# Mutating an antibody Fv against acyl carrier protein

The target was a bacterial acyl carrier protein (its residues carry no prefix): MNTIYEKLKSIITVYLPEDVEVNDITKDSHLMNELNINSAHLVDIVLDIEDEFNIEISNDDIEQMQTVEDAIQAIERKLKD

The starting Fv (heavy chain H:, light chain L:, each numbered sequentially) was: VH: EVQLVESGGGLVQPGGSLRLSCAASGFNSYIFRINWVRQAPGKGLEWVGQIVLLLGTLTTHYAESVKGRFTISRDDSKNSLYLQMNSLKTEDTAVYYCARLVSGFRNQNYWGQGTTVTVSS VL: DIVMTQTPLSLSVTPGQPASISCKSSQSLYGKGGNTLINWVLQKPGQSPQRLIYEASNRASGVPDRFSGSGSGTDFTLKISRVEAEDVGVYYCMQSMDPNTFGQGTKLEIK

Predicted structure:
Amino acid sequence: MNTIYEKLKSIITVYLPEDVEVNDITKDSHLMNELNINSAHLVDIVLDIEDEFNIEISNDDIEQMQTVEDAIQAIERKLKD
Amino acid sequence: EVQLVESGGGLVQPGGSLRLSCAASGFNSYIFRINWVRQAPGKGLEWVGQIVLLLGTLTTHYAESVKGRFTISRDDSKNSLYLQMNSLKTEDTAVYYCARLVSGFRNQNYWGQGTTVTVSS
Amino acid sequence: DIVMTQTPLSLSVTPGQPASISCKSSQSLYGKGGNTLINWVLQKPGQSPQRLIYEASNRASGVPDRFSGSGSGTDFTLKISRVEAEDVGVYYCMQSMDPNTFGQGTKLEIK
């Protein structure tokens, strides 16, 4: 069974730099500051999320999306629309 | 219906300037990454640069061969992206594409049809 | 810059025969979890390029299963198990690690 968290983790893992361990990802992880994902790849992550979940991520969603948990909550809100 | 349409190509003398346009539609207009790629006659694809929009901030990156001469920008209406090419050289002669190139998981790239720039005396 | 080096630069293949294209990167393209940020792209005559393979070995939607990708680290291979006439064009490897660079291309022709 794949939760939103497990699907999101698989998307993020594609873009992790070599010096960040997959096991270091938690719901509290800051996407750019702790996981060291650059802004170009963060855009690619957003696009992958939109495709995986068939949703549209807004500027308001991104402004509140600093951690993995923030991304989960944004996805959950969009799926209920 | 993601679409990318280039325009503005033409003939220009060495040292001249030219501005290319990329009309983008069907995209998230506030969160995107778009690349410029060129192909010289009989040659392969060469990455030129990219523009990234995230949280209202535009960030650009350029290939070393064009850095300082080319500038990628977005118009105020947010309908088009531009490639401003200055101090053109004969080696800049190519078909220029704008493209959305994904890094990994996503399985769709989108390319425009290309616009031709010819730099010659 | 990450340099991508393809070999061969051209192939002439009898229909129904296999083809193999090699690509080497100047730096590891390895991501965590075994993911590798390399794509294979085909530019057919008169057309814009289209993606065949992503993350080294995954076929893009609509790509026939005669195309396969493999490799890791710095060495990558695209294979076509049985070349068909519609496969004519130029094949590129493209890295997506930082930012995007292409191999020189391999022109595939029917003999």

All structures and binding effects described here were computed, not measured.

## Round 1: H:L53V

H:L53V was predicted to be harmless but no improvement, so the starting design remained the incumbent. Leucine and valine at this CDR-H2 position both only grazed the target's V43, so there was probably little to lose. Elsewhere, L:K32 slipped off V20.

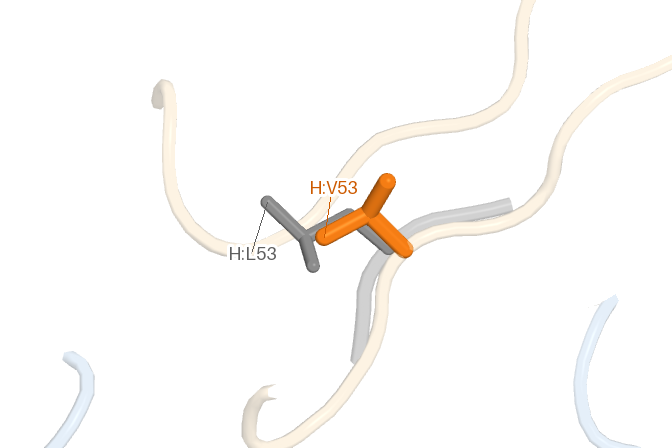
H:L53V, with no target residue near enough to draw; close-ups show old side chains in gray, new ones in orange and target residues in blue. Here and below, any dashes link polar atoms that lie close in one sampled model; the description keeps to bonds found in a majority of the models.

## Round 2: H:L55G + L:N35H

This pair was predicted to bind more tightly and became the incumbent. In CDR-H2, glycine gave up the leucine's packing against I62 and E63. In CDR-L1, histidine kept the asparagine's contact with V14 and added T13. L:K32 lost its hydrogen bond to the E18 backbone, and L:E55 its packing against V14. The ring may have covered that helix better, but neither mutation was tested alone.

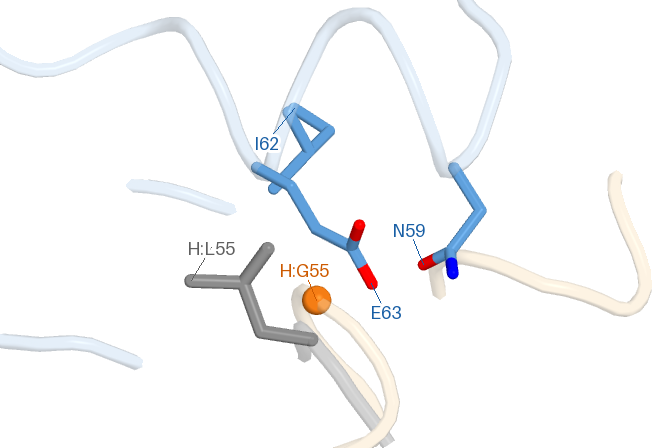
H:L55G beside target residues N59, I62 and E63.

## Round 3: L:Y30N

L:Y30N left predicted binding about the same and was not kept. The CDR-L1 tyrosine had rested against E18, which the shorter asparagine hardly reached. That contact apparently contributed little.

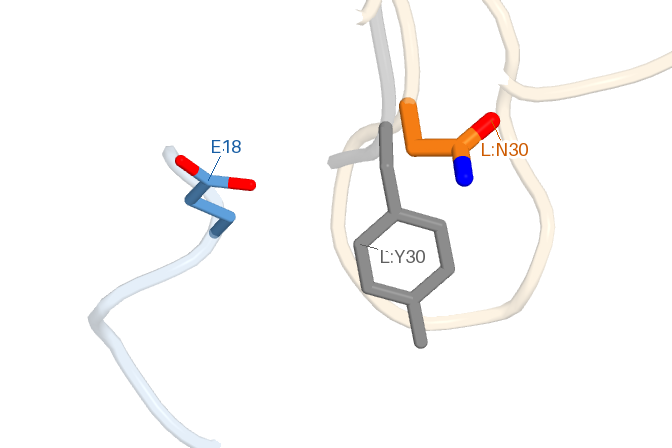
L:Y30N beside the target's E18.

## Round 4: H:L54A + H:R106K

Together these were predicted to be harmful, and the incumbent stayed. H:L54 in CDR-H2 had lain against S39, L42, V43 and I62; alanine reached only S39. In CDR-H3, lysine exchanged the arginine's packing against D48 for a salt bridge to E52, while H:I31 lost I57. Uncovering a hydrophobic patch was a plausible cost, though the lysine may have shared the blame.

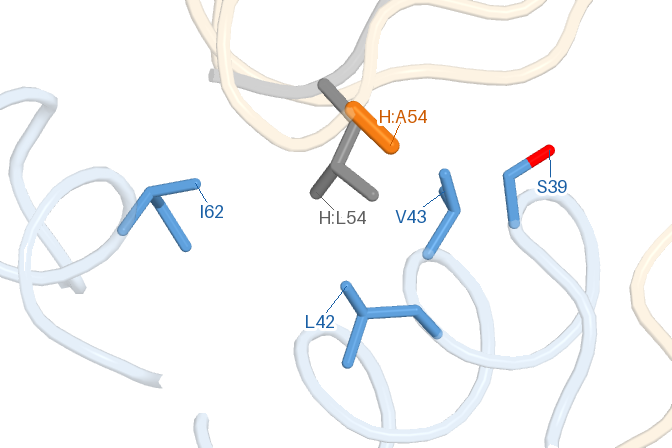
H:L54A with the target's S39, L42, V43 and I62.

## Round 5: L:H35L

With L:H35L the design was predicted to bind more weakly, so histidine stayed. Leucine held V14 but lost T13. This single change suggested that a flat, polar ring suited the site better than a branched hydrocarbon.

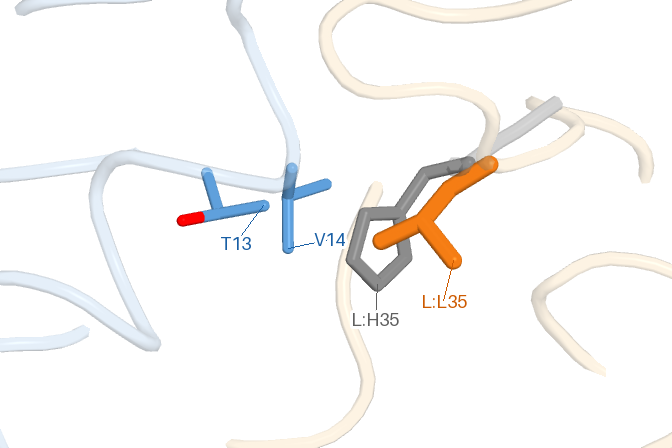
L:H35L next to target residues T13 and V14.

## Round 6: H:F105G

H:F105G was predicted to be helpful and was carried forward. Neither phenylalanine nor glycine at this CDR-H3 position touched the target consistently, so the contacts did not explain the gain. Glycine might have let the loop adopt a more favorable backbone shape.

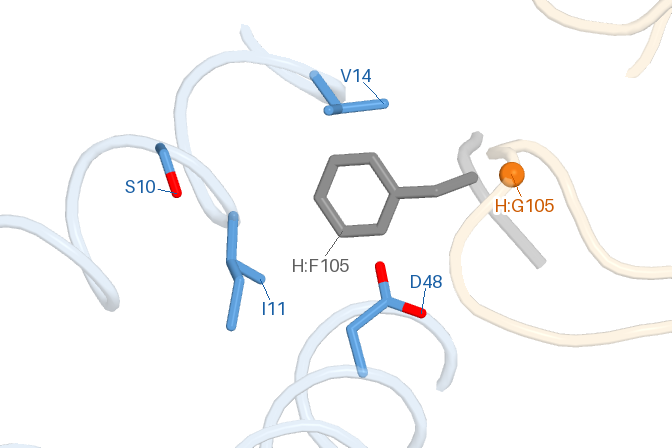
H:F105G with the target's S10, I11, V14 and D48.

## Round 7: H:I31V + L:E55Y

Weaker binding was predicted for this pair, which was dropped. In CDR-H1, valine kept V43, V46 and I62 but lost I57. The CDR-L2 tyrosine settled against V14, which glutamate had only brushed, while L:H35 lost T13. H:R106 traded D48 packing for a D51 salt bridge, and L:K32 shifted its packing from E21 to L16 and bonded to the E18 backbone. The tyrosine may have crowded the histidine, although the pair left the cause open.

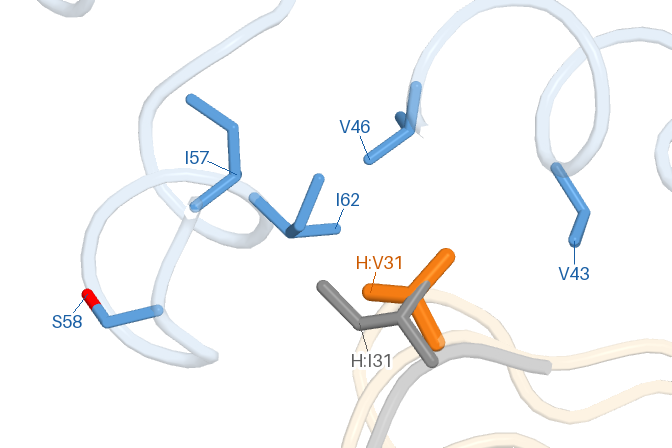
H:I31V among target residues V43, V46, I57, S58 and I62.

## Round 8: L:Y30K + L:S96M

The combination was predicted to be harmful and was set aside. Lysine largely gave up the tyrosine's contact with E18 and formed no salt bridge in its place. In CDR-L3, methionine preserved the serine's backbone hydrogen bond to H41. Since loosening the E18 contact had been tolerated in round 3, the contacts gave no clear explanation.

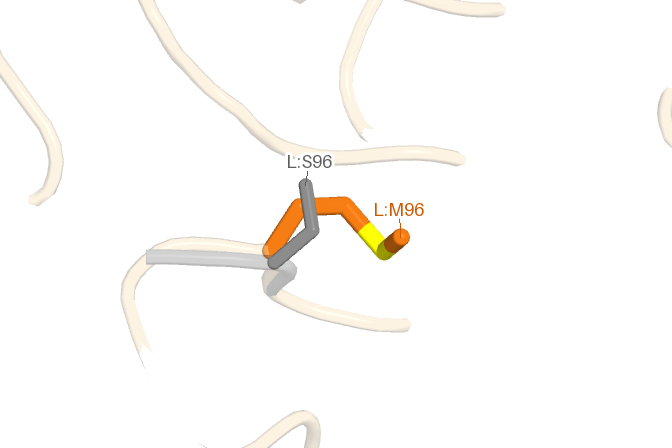
L:S96M, with no target residue close enough to show.

## Round 9: L:G33A

L:G33A was predicted to be neutral, leaving the incumbent in place. The CDR-L1 glycine had skimmed T13 and V22, and alanine skimmed only T13. L:K32 again moved its packing from E21 to L16 and bonded to the E18 backbone, while L:M97 lost a backbone hydrogen bond to H41. There seemed to be room for a methyl group, but no reward for it.

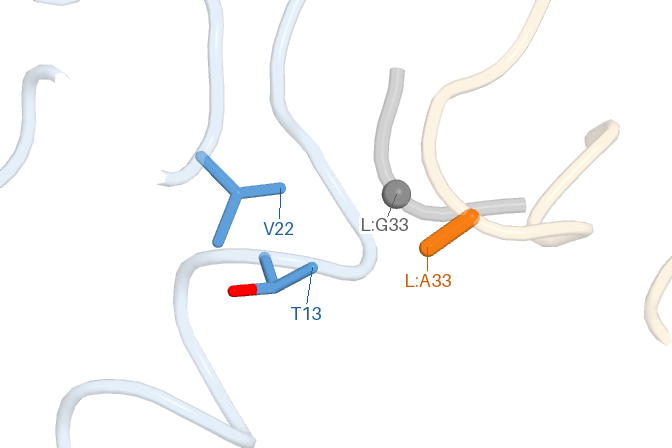
L:G33A near the target's T13 and V22.

## Round 10: H:R33A + L:K32A

These alanines were predicted to be harmless, but were not adopted. In CDR-H1, H:A33 retained V43 while losing the arginine's A40 contact and D44 salt bridge. In CDR-L1, L:A32 gave up E18, V20 and the E21 salt bridge, instead lying against L16 with a backbone-to-backbone hydrogen bond. H:V52 gained S39, and the hydrogen bonds from H:N28 to E50 and L:M97 to H41 disappeared. Either the salt bridges were worth little, as is common near solvent, or the new contacts compensated.

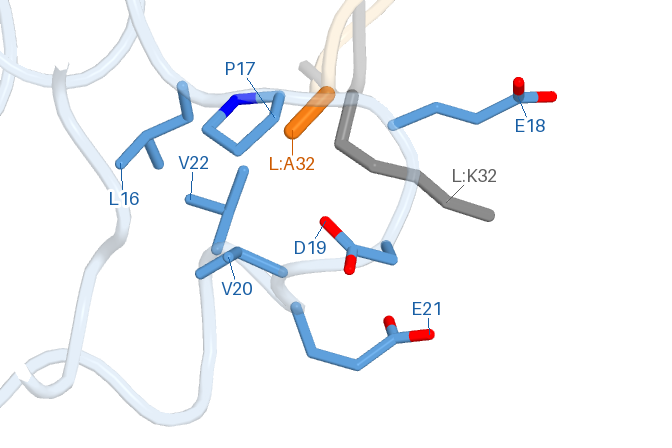
L:K32A alongside the target segment from L16 to V22.

## Round 11: H:S103A + L:K32S

Tighter binding was predicted, making this the new incumbent. In CDR-H3, alanine stayed against Y15 and hydrogen-bonded to D44 through its backbone, replacing the serine's bond. L:S32 surrendered the lysine's E21 salt bridge and its packing against V20 and E21, but kept E18 and hydrogen-bonded to the backbones of P17 and V20. L:M97 lost its bond to H41. A short hydroxyl side chain may have fitted this target loop better than a flexible charged one, though either mutation could have supplied the gain.

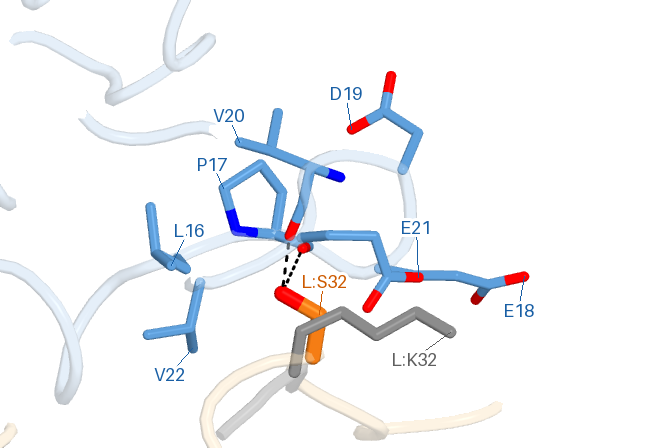
L:K32S with target residues L16 through V22, including P17, E18 and V20.

## Round 12: H:V52S + H:A103I

This design was predicted to bind far more weakly and was discarded. In CDR-H2, serine lost the valine's packing against S39 and A40 and only grazed V43. H:I103 touched Y15, H41 and D44 but lacked the backbone bond to D44. Also lost were the packing of H:R33 against A40 and H:N107 against L47, and the H:G56 backbone bond to N59. Such scattered losses suggested that added bulk, lost hydrophobic support, or both had shifted the Fv on the target.

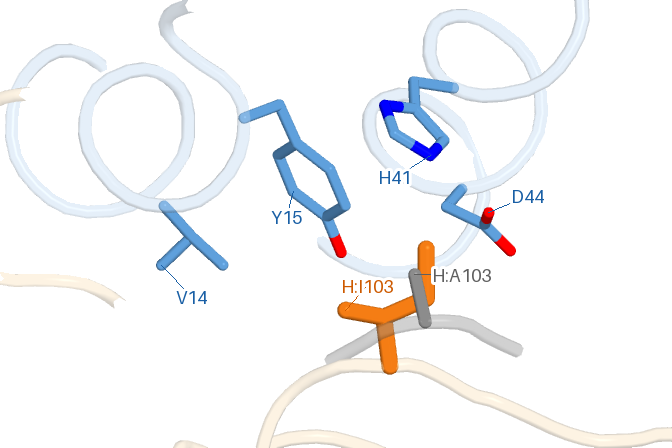
H:A103I among the target's V14, Y15, H41 and D44.

## Round 13: L:M97K

L:M97K made no appreciable difference to predicted binding and was not retained. Both side chains sat at the fringe of N38 and H41, so this CDR-L3 position was probably peripheral enough to accept a charge.

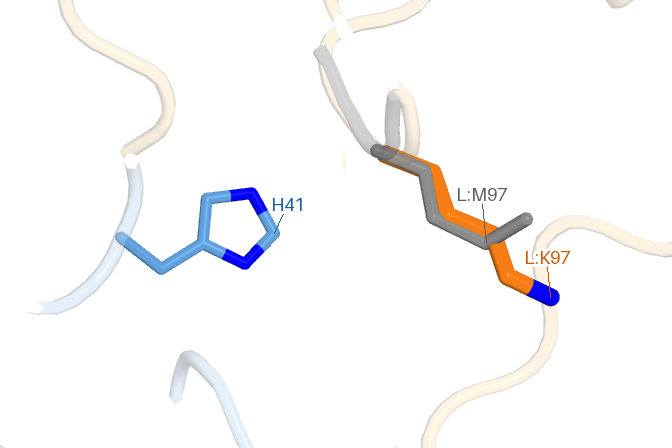
L:M97K beside the target's H41.

## Round 14: H:R106K + L:G31A

The pair was predicted to be harmful, and the incumbent held. H:R106 had by now lain along D48 and D51 with a salt bridge to E52; lysine made no lasting contact. In CDR-L1, alanine brushed V14 and L16 where glycine had brushed L16 through E18. Hydrogen bonds from H:R33 to A40, H:G56 to N59 and L:S32 to P17 vanished, while H:G104 bonded to Y15 and L:S32 engaged L16. Arginine's broad guanidinium may have suited the acidic patch better, but lysine was never tested alone.

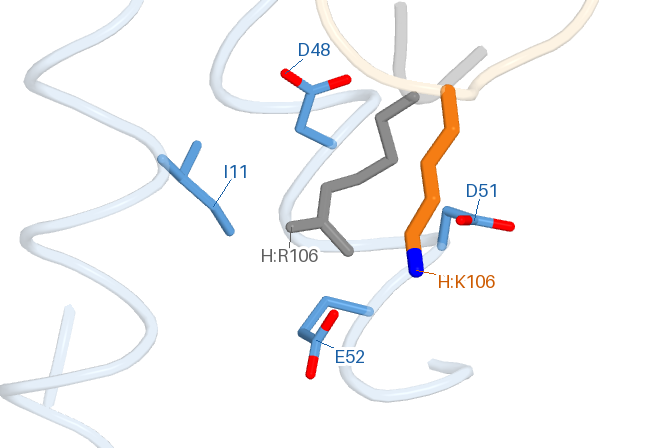
H:R106K with target residues I11, D48, D51 and E52.

## Round 15: L:H35L + L:S96Y

These mutations were predicted to weaken binding and were rejected. This time leucine retained both T13 and V14. Tyrosine kept the backbone bond to H41, pressed against H41 and D44, and hydrogen-bonded to D44; L:S32 also gained L16. However, H:A103 lost its bond to D44, H:R33 its bond to A40, and H:N107 its packing against L47. The tyrosine may have competed with the heavy chain around D44, and leucine had already been unfavorable alone.

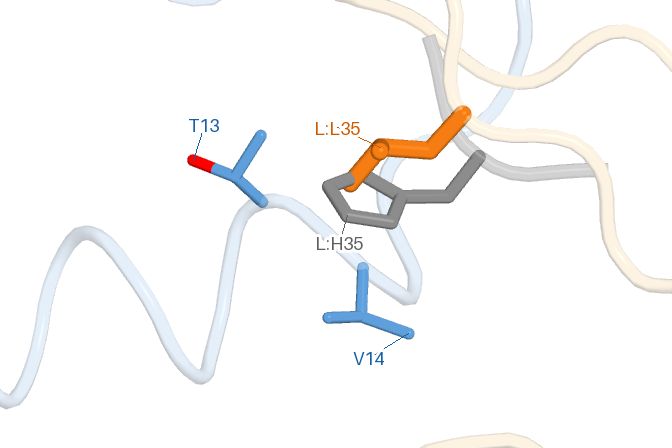
L:H35L with the target's T13 and V14.

## Round 16: H:I31V

On its own, H:I31V was predicted to be harmless, though isoleucine stayed. Valine held V43 and V46 but let go of I57 and I62, and H:A103 lost Y15. The longer reach appeared dispensable, which cast suspicion on L:E55Y in round 7, albeit on a different incumbent.

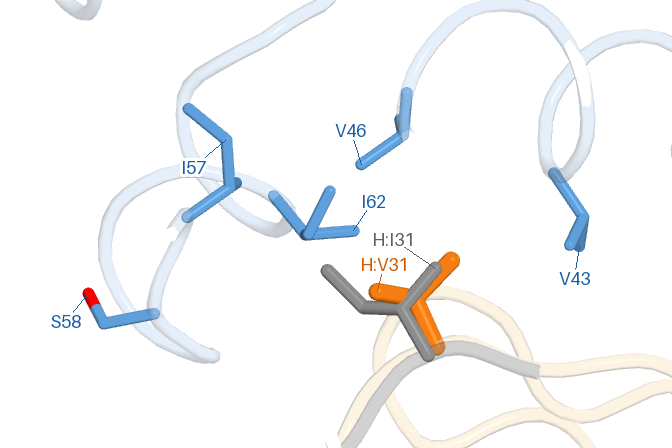
H:I31V with the target's V43, V46, I57, S58 and I62.

## Round 17: L:S96N

Predicted binding was essentially unchanged by L:S96N, so serine remained. The hydrogen bond to H41 persisted, presumably because it came from the binder's backbone and a modest polar side chain did not disturb it.

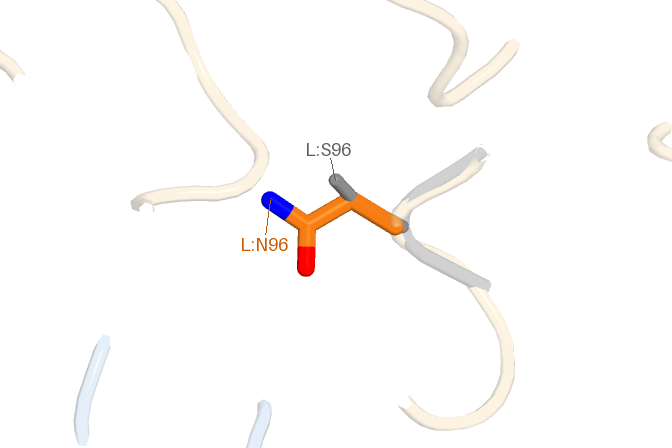
L:S96N, without any target residue in drawing range.

## Round 18: H:V52I + L:S32A

This pair was predicted to be neutral and did not replace the incumbent. Isoleucine kept A40 but lost S39. Alanine exchanged the serine's bonds to P17 and V20, and its E18 contact, for packing and a backbone bond with L16. The target loop seemed to offer small residues alternative footholds.

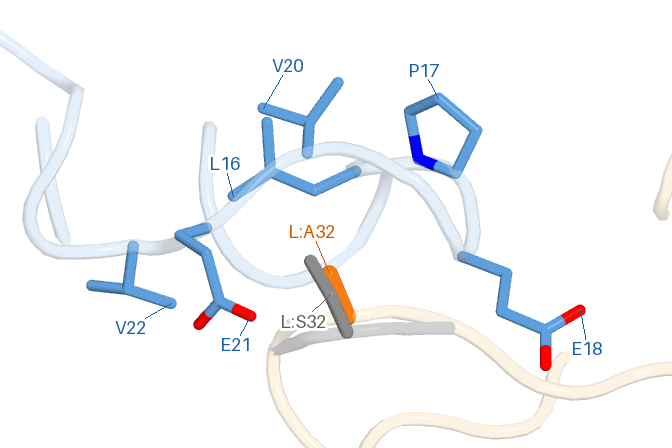
L:S32A beside target residues L16, P17, E18, V20, E21 and V22.

## The resulting design and what the target wants

The best design came from round 11. It carried H:L55G + H:S103A + H:F105G + L:K32S + L:N35H and was predicted to bind far more tightly than the start, with a confidently modelled interface.

Its sequence was: VH: EVQLVESGGGLVQPGGSLRLSCAASGFNSYIFRINWVRQAPGKGLEWVGQIVLLGGTLTTHYAESVKGRFTISRDDSKNSLYLQMNSLKTEDTAVYYCARLVAGGRNQNYWGQGTTVTVSS VL: DIVMTQTPLSLSVTPGQPASISCKSSQSLYGSGGHTLINWVLQKPGQSPQRLIYEASNRASGVPDRFSGSGSGTDFTLKISRVEAEDVGVYYCMQSMDPNTFGQGTKLEIK

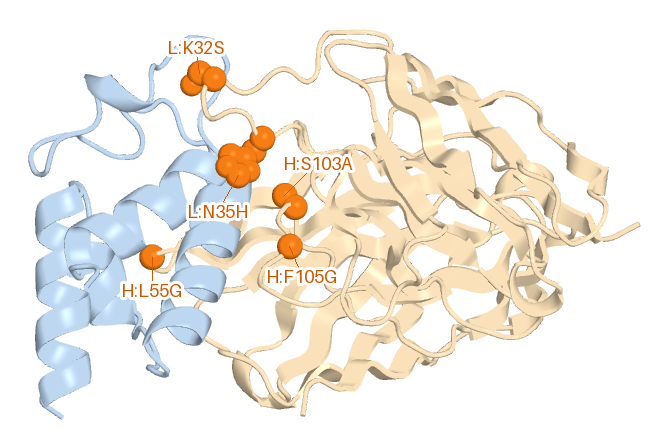
The final complex, with the target in pale blue, the binder in pale orange and side chains that differ from the start as orange spheres.

The predictions favored hydrophobic side chains at H:31, H:52 and H:54, covering the surface around A40, L42, V43, V46 and I62. Polar contacts bordered that patch: H:N28 with E50 and the I57 backbone, H:R33 and the H:A103 backbone with D44, and H:R106 and H:N107 with the acidic stretch from D48 to E52. Charge pairing alone was a poor guide, since the D44 and E21 salt bridges could be removed together without predicted cost.

Elsewhere, the models favored small residues at H:103 and L:32, glycine at H:105, histidine at L:35 against T13 and V14, and serine or asparagine at L:96. They argued directly against leucine at L:35. On the less certain evidence of paired mutations, they also discouraged shrinking H:V52 or H:L54, replacing H:R106 with lysine, and adding bulky side chains at H:103, L:55 or L:96.